Target, a bacterial PilZ domain-containing protein: MLAPNHAARAMNAERLSSSERTSRQAERSYVQIGVRVRRPGETWFNSRVMDLSLTGFRLQSFMKLTVGGDLWVMLPGFEGRRARVLWTRAHESGCAFERPLHPAILDHLVRLHGKRSA

Starting nanobody (VHH): EVQLVESGGGLVQPGGSLRLSCAASGRTSSIPLMAWYRQAPGKGRELVAGIQSEGGTFYADSVKGRFTISRDNAKNTLYLQMNSLRPEDTAVYYCAAILPRDEPGHGGNPSDYDYWGQGTLVTVSS

Predicted starting complex, target first:
């Protein structure tokens, strides 16, 4: 039997309609995407996104980031977009996009840079 | 295992204030991020504010300047001071926590949090 996936969760019609939208927004795809990041007013710094969803990402970077601070991230093939730092530990941060990614952008990046099924 | 219990909700007039508390119990010594979410009728849970164990804080734009999150590590209690309340703040408010692990979520989605309280209702109405 194949492993469960989000399609199986969609089979509960009414609950899955609301729950499916939440799951797709929250679904994390594990990736290794070389990105450029910067704080407002600073120069771009090479970093790496380790997982990605429509609403945010986990960032590996040697740049010192402050919780609550703004961050611009340039995903490959796309212009810089604003995010906010929600937590940091050592060289890792959790960041939320100001505006969620279009699903086609996420699908594109995961196809090219995915490391494992989320 | 962690248990979270919210309190302090109630009915308040526009412009009023409330202070929410979230008592954490159980294995609480390693909680790196705690947050407040809220859920208005017919809507999904939305992030309101969060605080890292080292004291860093963040706020949703809609509450910045009006709400203050704080944490008393000695009492294992998270607080949300809500001032200048508006009818749009009416919601059930939830306390949530992310536990230490290798690949935590970024904290912006409800699914990123490992533990949730049962919620406390805040109603802002004339």
């Amino acid at each position: 039997m194949l492993a469960p996936n989000h399609a199986a969760r969609a089979m509960n019609a009414e609950r899955l309609s609301s729950s499916e939208r939440t799951s797709r927004q929250a679904e994390r795809s594990y990736v290794q995407i070389g990105v450029r990041v910067r704080r407002p007013g600073e120069t771009w710094f090479n970093s790496r996104v380790m997982d990605l969803s429509l609403t945010g990402f986990r960032l590996q970077s040697f740049m010192k980031l402050t919780v609550g601070g703004d961050l611009w991230v340039m995903l490959p093939g796309f212009e810089g977009r604003r995010a906010r730092v929600l937590w940091t530990r050592a060289h890792e941060s959790g960041c939320a996009f100001e505006r969620p990614l279009h699903p086609a952008i996420l699908d594109h990046l995961v196809r090219l840079h995915g490391k494992r099924s989320a | 295992e962690v248990q979270l219990v919210e309190s302090g909700g109630g009915l308040v007039q526009p412009g009023g204030s409330l202070r929410l508390s979230c008592a954490a119990s159980g294995r609480t010594s390693s909680i790196p991020l705690m947050a407040w979410y809220r859920q208005a009728p017919g809507k999904g849970r939305e992030l309101v504010a969060g605080i890292q164990s080292e004291g860093g804080t963040f706020y949703a734009d809609s509450v910045k300047g009006r709400f203050t999150i704080s944490r008393d590590n000695a009492k294992n209690t998270l607080y949300l001071q809500m001032n200048s309340l508006r009818p749009e703040d009416t919601a059930v408010y939830y306390c949530a926590a992310i536990l230490p692990r290798d690949e935590p979520g970024h904290g912006g989605n409800p699914s990123d949090y490992d533990y949730w309280g049962q919620g406390t209702l805040v109603t802002v109405s004339s």

The site lies mainly on the target's β-strands, where hydrophobic L86 and W87 sit among the arginines R28, R58, R84 and R89. The binder's CDR3 hydrogen-bonds through the backbone to target W87 and R89 and reaches toward target T55 and G56. CDR2 rests against target V67, L86 and W87, and framework residue D61 forms a salt bridge with target R84.

Residues are numbered sequentially along each chain, not by an antibody scheme. All structures and binding effects described here are computed, not measured.

## Variant 1: Q52F and R101Y

Q52F in CDR2 and R101Y in CDR3 together greatly reduce predicted binding. In the parent, meaning the best design so far, Q52 lies against target W87 and hydrogen-bonds to the target's T88 backbone, while R101 makes a backbone hydrogen bond to target R89. Phenylalanine cannot supply glutamine's bond, but the variant has no reliable modelled pose, and neither mutation is tested alone.

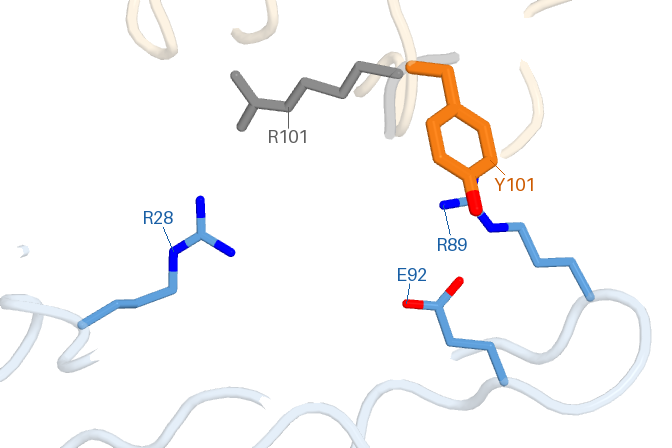
R101Y laid onto the parent's pose, with the old side chain gray, the new one orange, and target R28, R89 and E92 blue. Here and below, any dashes link polar atoms that lie close in one sampled model; the text counts only contacts that most of the models share.

## Variant 2: D112F

D112F in CDR3 is predicted to be strongly deleterious. D112 has no persistent contact with the target, and the variant cannot be placed with confidence, so contacts do not explain the loss. An effect on the loop's own shape is possible.

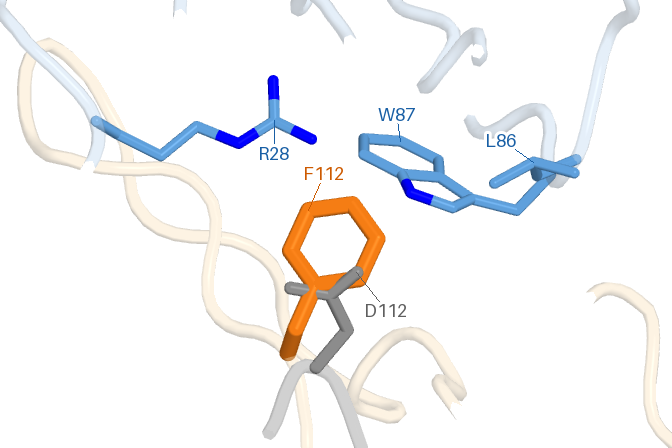
D112F, shown with target R28, L86 and W87.

## Variant 3: L33M and N109K

With L33M in CDR1 and N109K in CDR3, the nanobody is predicted to bind far worse. The parent's L33 only grazes target L86 and W87, while its N109 contacts target A26 and hydrogen-bonds to target T55. A lysine may be unwelcome near so many arginines, but the new pose is uncertain and either mutation could be responsible.

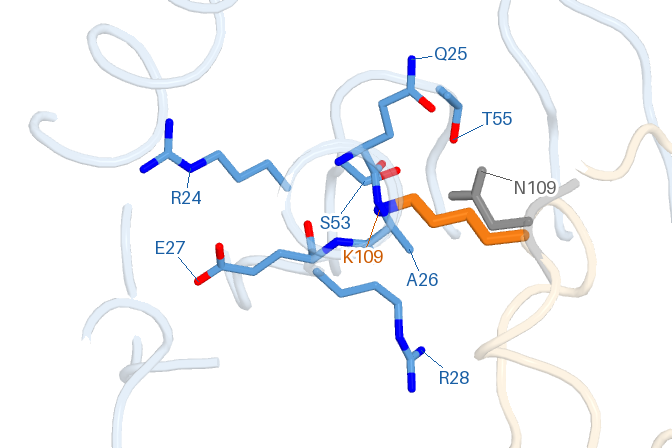
N109K overlaid on the parent's pose, with target A26, E27, R28 and T55.

## Variant 4: P104L and D112G

The CDR3 pair P104L and D112G is predicted to destabilize the complex severely. Binder P104 sits against target W87 and R89 and has a backbone hydrogen bond to target R28; the variant yields no dependable pose for comparison. Removing a proline and adding a glycine could both loosen the loop.

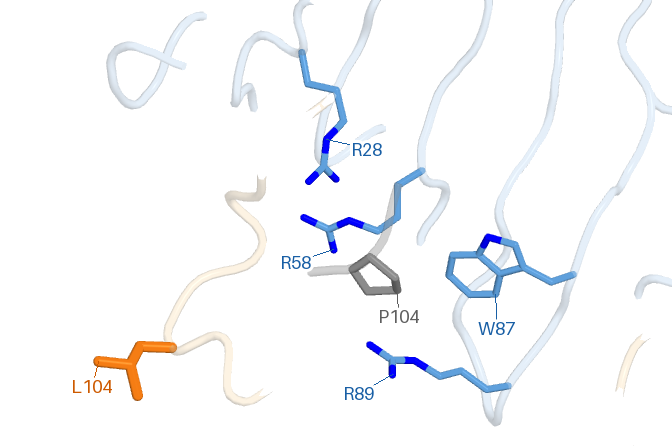
P104L superimposed on the parent's pose, among target R28, R58, W87 and R89.

## Variant 5: R101K

R101K in CDR3 improves predicted binding. Lysine keeps the backbone hydrogen bond to target R89, and the close approach of positive charge to target R28 disappears. Since both side chains are cationic, the gain probably reflects where the charge sits. This variant becomes the parent.

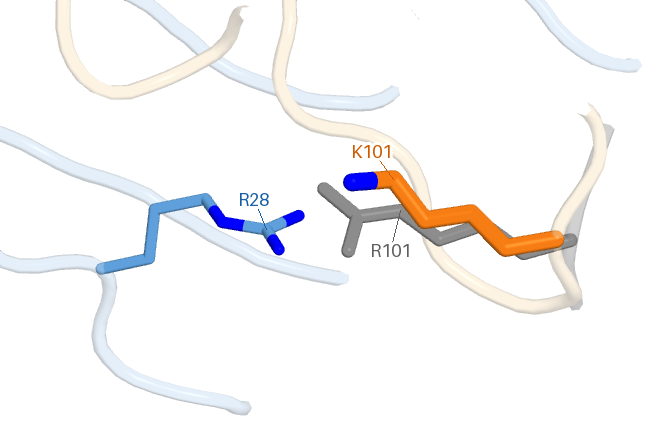
R101K and target R28.

## Variant 6: E103Y

E103Y in CDR3 is expected to reduce affinity. Tyrosine retains the backbone hydrogen bond to target R28 and leans on target Y30, but gives up glutamate's packing and salt bridge with target R58. The aromatic contact apparently does not repay the lost charge pair.

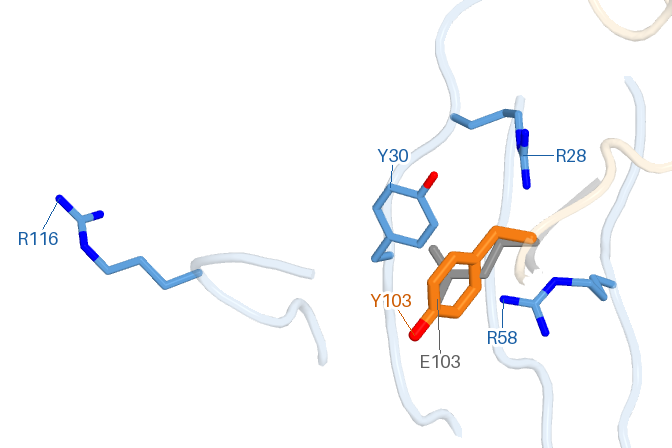
E103Y among target R28, Y30, R58 and R116.

## Variant 7: Y59F and G105P

Combining Y59F in CDR2 with G105P in CDR3 is predicted to be beneficial. Both positions keep their backbone hydrogen bonds, to target R84 and W87 respectively, and proline adds packing against target R28. Binder H106 gains a hydrogen bond to target S53 while leaving target A96, and binder L33 loses touch with target W87.

Proline may help by adding surface and stiffening the loop, but its effect cannot be separated from that of Y59F. Both mutations are carried forward.

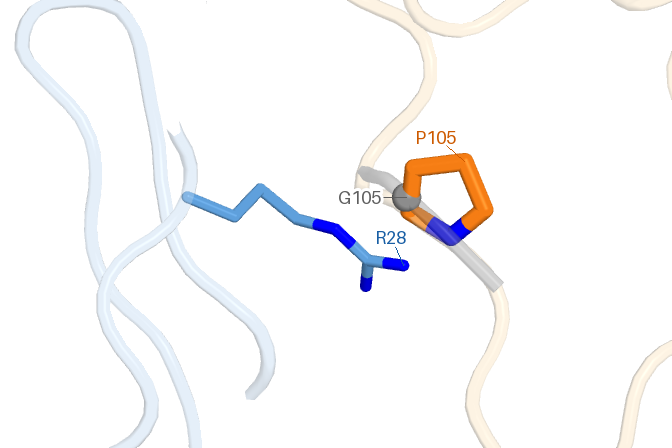
G105P beside target R28.

## Variant 8: P32F

P32F in CDR1 is expected to enhance affinity. Proline makes no lasting target contact, whereas phenylalanine reaches target W87. Binder L33 now also meets that tryptophan, and framework L47 meets target L86. This broader hydrophobic cover seems to outweigh the hydrogen bonds that CDR3 loses to target R28 and T55. F32 joins the parent.

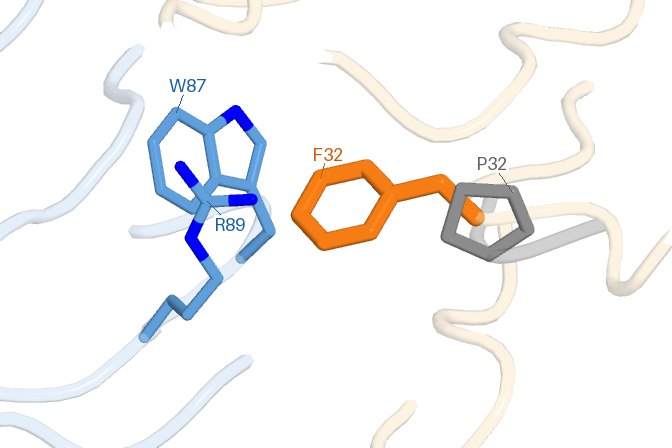
P32F with target W87 and R89, the earlier binder laid onto the new pose.

## Variant 9: H106T

H106T in CDR3 leaves predicted binding essentially unchanged. Threonine lacks histidine's hydrogen bond to target S53 and its contact with target R58, but keeps the backbone bond to target W87, stays against target G56 and F57, and adds target G94 and C95. The exchanges appear to balance, and the parent retains H106.

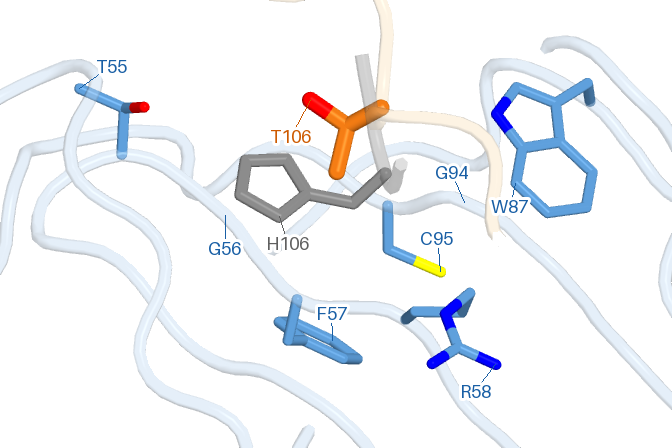
H106T with target G56, F57, R58, W87, G94 and C95.

## Variant 10: N109D

The CDR3 mutation N109D is predicted to be neutral. Asparagine touches target S53 and makes a backbone hydrogen bond to target T55; the similarly sized aspartate instead rests against target A26 and T55. Its negative charge finds no salt-bridge partner, and it is not adopted.

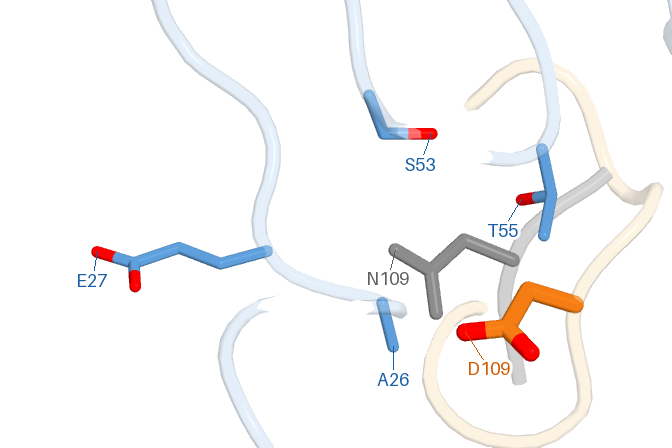
N109D near target A26, E27, S53 and T55.

## Variant 11: F58Y

Predicted binding falls sharply with F58Y in CDR2. The ring still contacts target R84 and L86 but exchanges target V67 for G68. The pose shifts, and binder K101 and D102 lose their backbone bonds to target R89, although binder E103 gains a salt bridge with target R28. The added hydroxyl may fit poorly where phenylalanine meets a nonpolar surface.

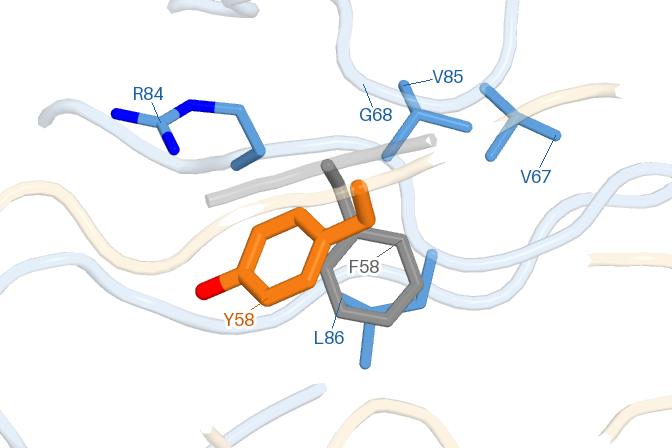
F58Y against target V67, G68, R84 and L86.

## Variant 12: K101R and P105A

Together, K101R and P105A in CDR3 leave predicted binding about the same, and neither is kept. The pose shifts, yet alanine preserves proline's contacts with target R28 and W87, and arginine preserves the backbone bond to target R89. R101 shows no close approach to target R28 here, suggesting that its earlier disadvantage depends on the surroundings.

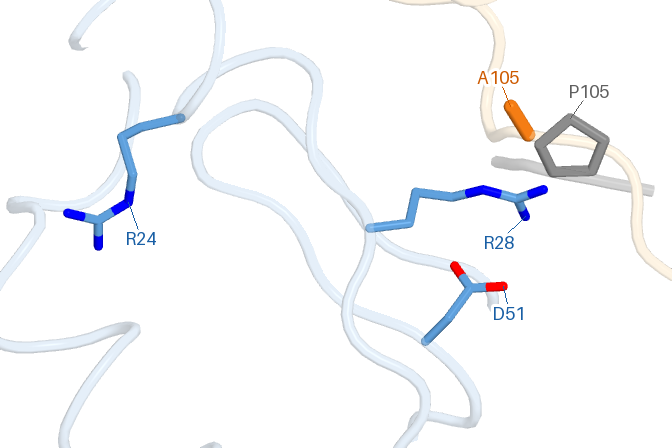
P105A with target R24, R28 and D51.

## Variant 13: G107Y

G107Y in CDR3 is predicted to destabilize the complex greatly. Glycine only brushes target L86 and W87. Tyrosine presses against that tryptophan, but binder H106 loses contact with target R58, and binder N109 loses its backbone bond to target T55. The loop probably needs glycine's small size or backbone freedom to seat its neighbours.

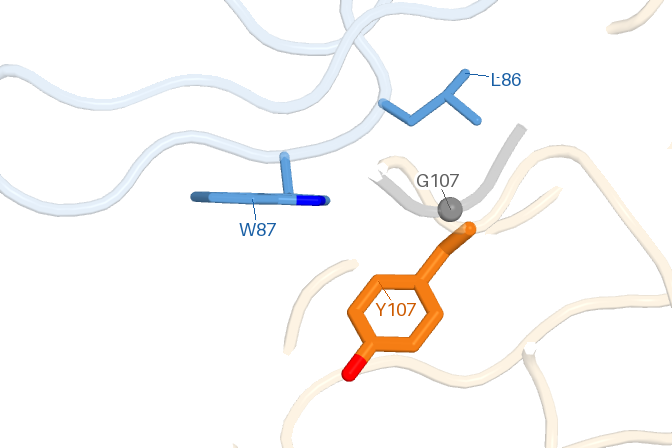
G107Y next to target L86 and W87.

## Variant 14: F58I

The variant carrying F58I in CDR2 is predicted to bind much worse. Like tyrosine, isoleucine trades target V67 for G68, and the pose moves. Binder L33 and L47 come away from target W87 and L86, and binder K101 loses its bond to target R89. Hydrophobicity alone seems insufficient without phenylalanine's flat shape and reach.

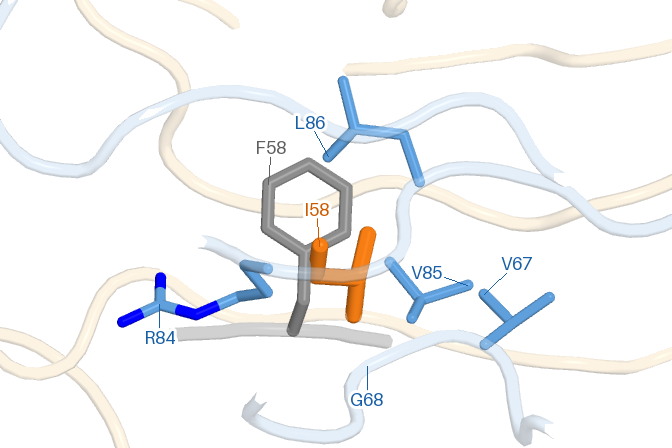
F58I against target V67, G68, R84 and L86.

## Variant 15: H106T and G108P

Pairing H106T with G108P in CDR3 is predicted to be highly deleterious. Proline contacts target T55, G56, L86 and A96, but the backbone hydrogen bonds from binder positions 108 and 109 to target T55 are lost. Because H106T alone is neutral, G108P is the likely cause, alone or in combination. Proline has no amide hydrogen to donate and cannot adopt many of glycine's conformations.

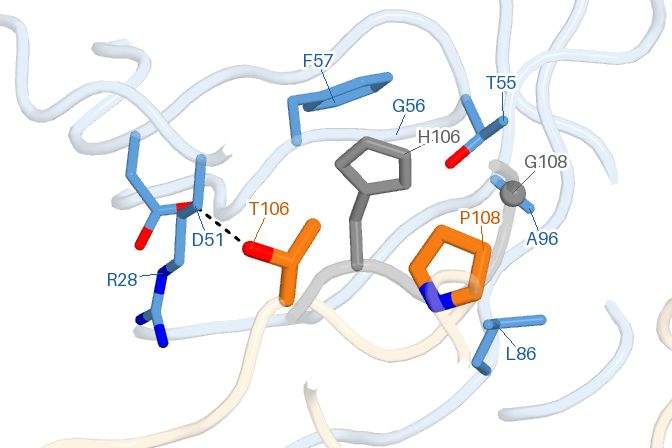
H106T and G108P with target T55, G56, F57, L86 and A96.

## Variant 16: N109S and P110R

N109S and P110R in CDR3 are predicted to be neutral as a pair. Serine lies against target T55 without asparagine's backbone bond, and arginine just reaches target T22, where proline has no regular contact. Elsewhere in the loop, some hydrogen bonds form as others break. The parent stays as it is.

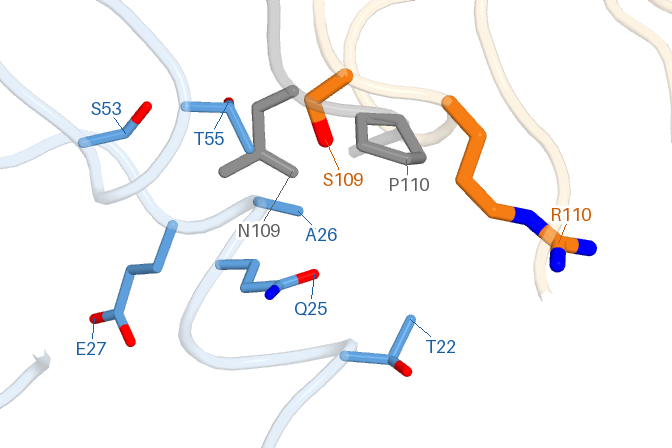
N109S and P110R with target T22, A26, S53 and T55.

## Variant 17: G56V

G56V in CDR2 is expected to reduce affinity drastically. The binder's glycine makes only glancing contact with target V67, and no trustworthy pose emerges for valine. Crowding or backbone strain from the branched side chain is plausible, but the contacts cannot establish either.

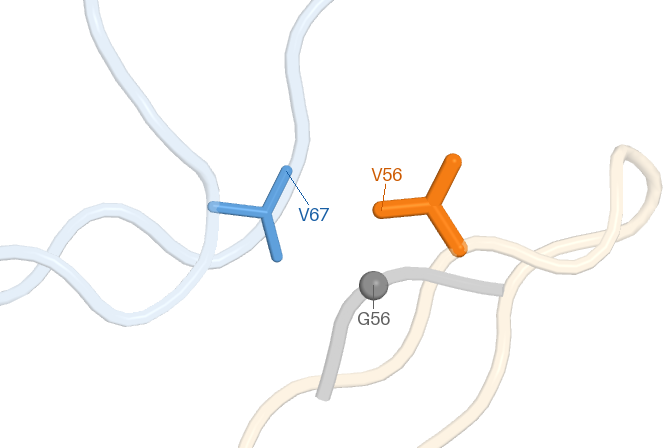
Binder G56V and target V67.

## Variant 18: F58Y and P110I

With F58Y in CDR2 and P110I in CDR3, predicted binding is greatly reduced. Tyrosine keeps contact with target L86 but loses target V67 and R84, while isoleucine picks up target Q25. F58Y alone produces a large loss, so it may well account for this one; the effect of P110I is unresolved.

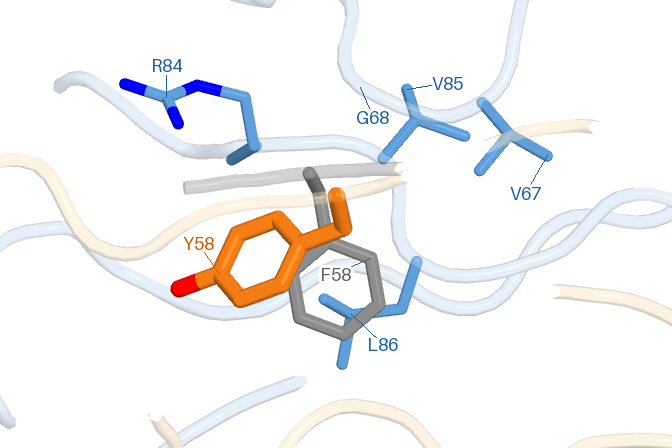
F58Y with target V67, G68, R84, V85 and L86.

## The final design and what the target favors

The best design is variant 8, which carries P32F, Y59F, R101K and G105P and is predicted to bind far better than the start, with a confidently modelled interface.

Final nanobody: EVQLVESGGGLVQPGGSLRLSCAASGRTSSIFLMAWYRQAPGKGRELVAGIQSEGGTFFADSVKGRFTISRDNAKNTLYLQMNSLRPEDTAVYYCAAILPKDEPPHGGNPSDYDYWGQGTLVTVSS

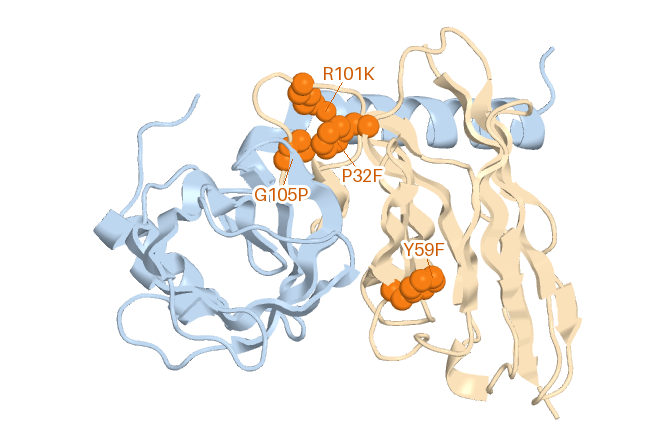
The final complex, with the target pale blue, the binder pale orange, and side chains that differ from the start as orange spheres.

The predictions favor hydrophobic cover over target L86 and W87. Binder F32, L33, Q52 and P104 gather around the tryptophan, while binder L47 and F58 cover the leucine. An aromatic ring helps at binder position 32, and position 58 strongly prefers phenylalanine, which reaches target V67, over tyrosine or isoleucine.

Around this patch, the target's arginines appear to favor acidic partners and well-separated positive charges. Binder D61 pairs with target R84, though it is never varied. Glutamate outperforms tyrosine at binder position 103, and lysine is preferred at 101 when arginine would approach target R28.

CDR3 supplies backbone hydrogen bonds to target T55, R58, W87 and R89, so its shape probably matters as much as its side chains. Compact proline or alanine at binder position 105 contacts target R28, position 106 accepts histidine or threonine, and 109 tolerates small polar residues. The predictions argue for keeping the binder's glycines at 56, 107 and 108, and for leaving D112 alone despite its lack of steady contact. Binder Q52 and P104 are also safer retained, although that evidence comes only from paired mutations. Added packing is favored when the existing interface stays seated, and bulk that displaces it is best avoided.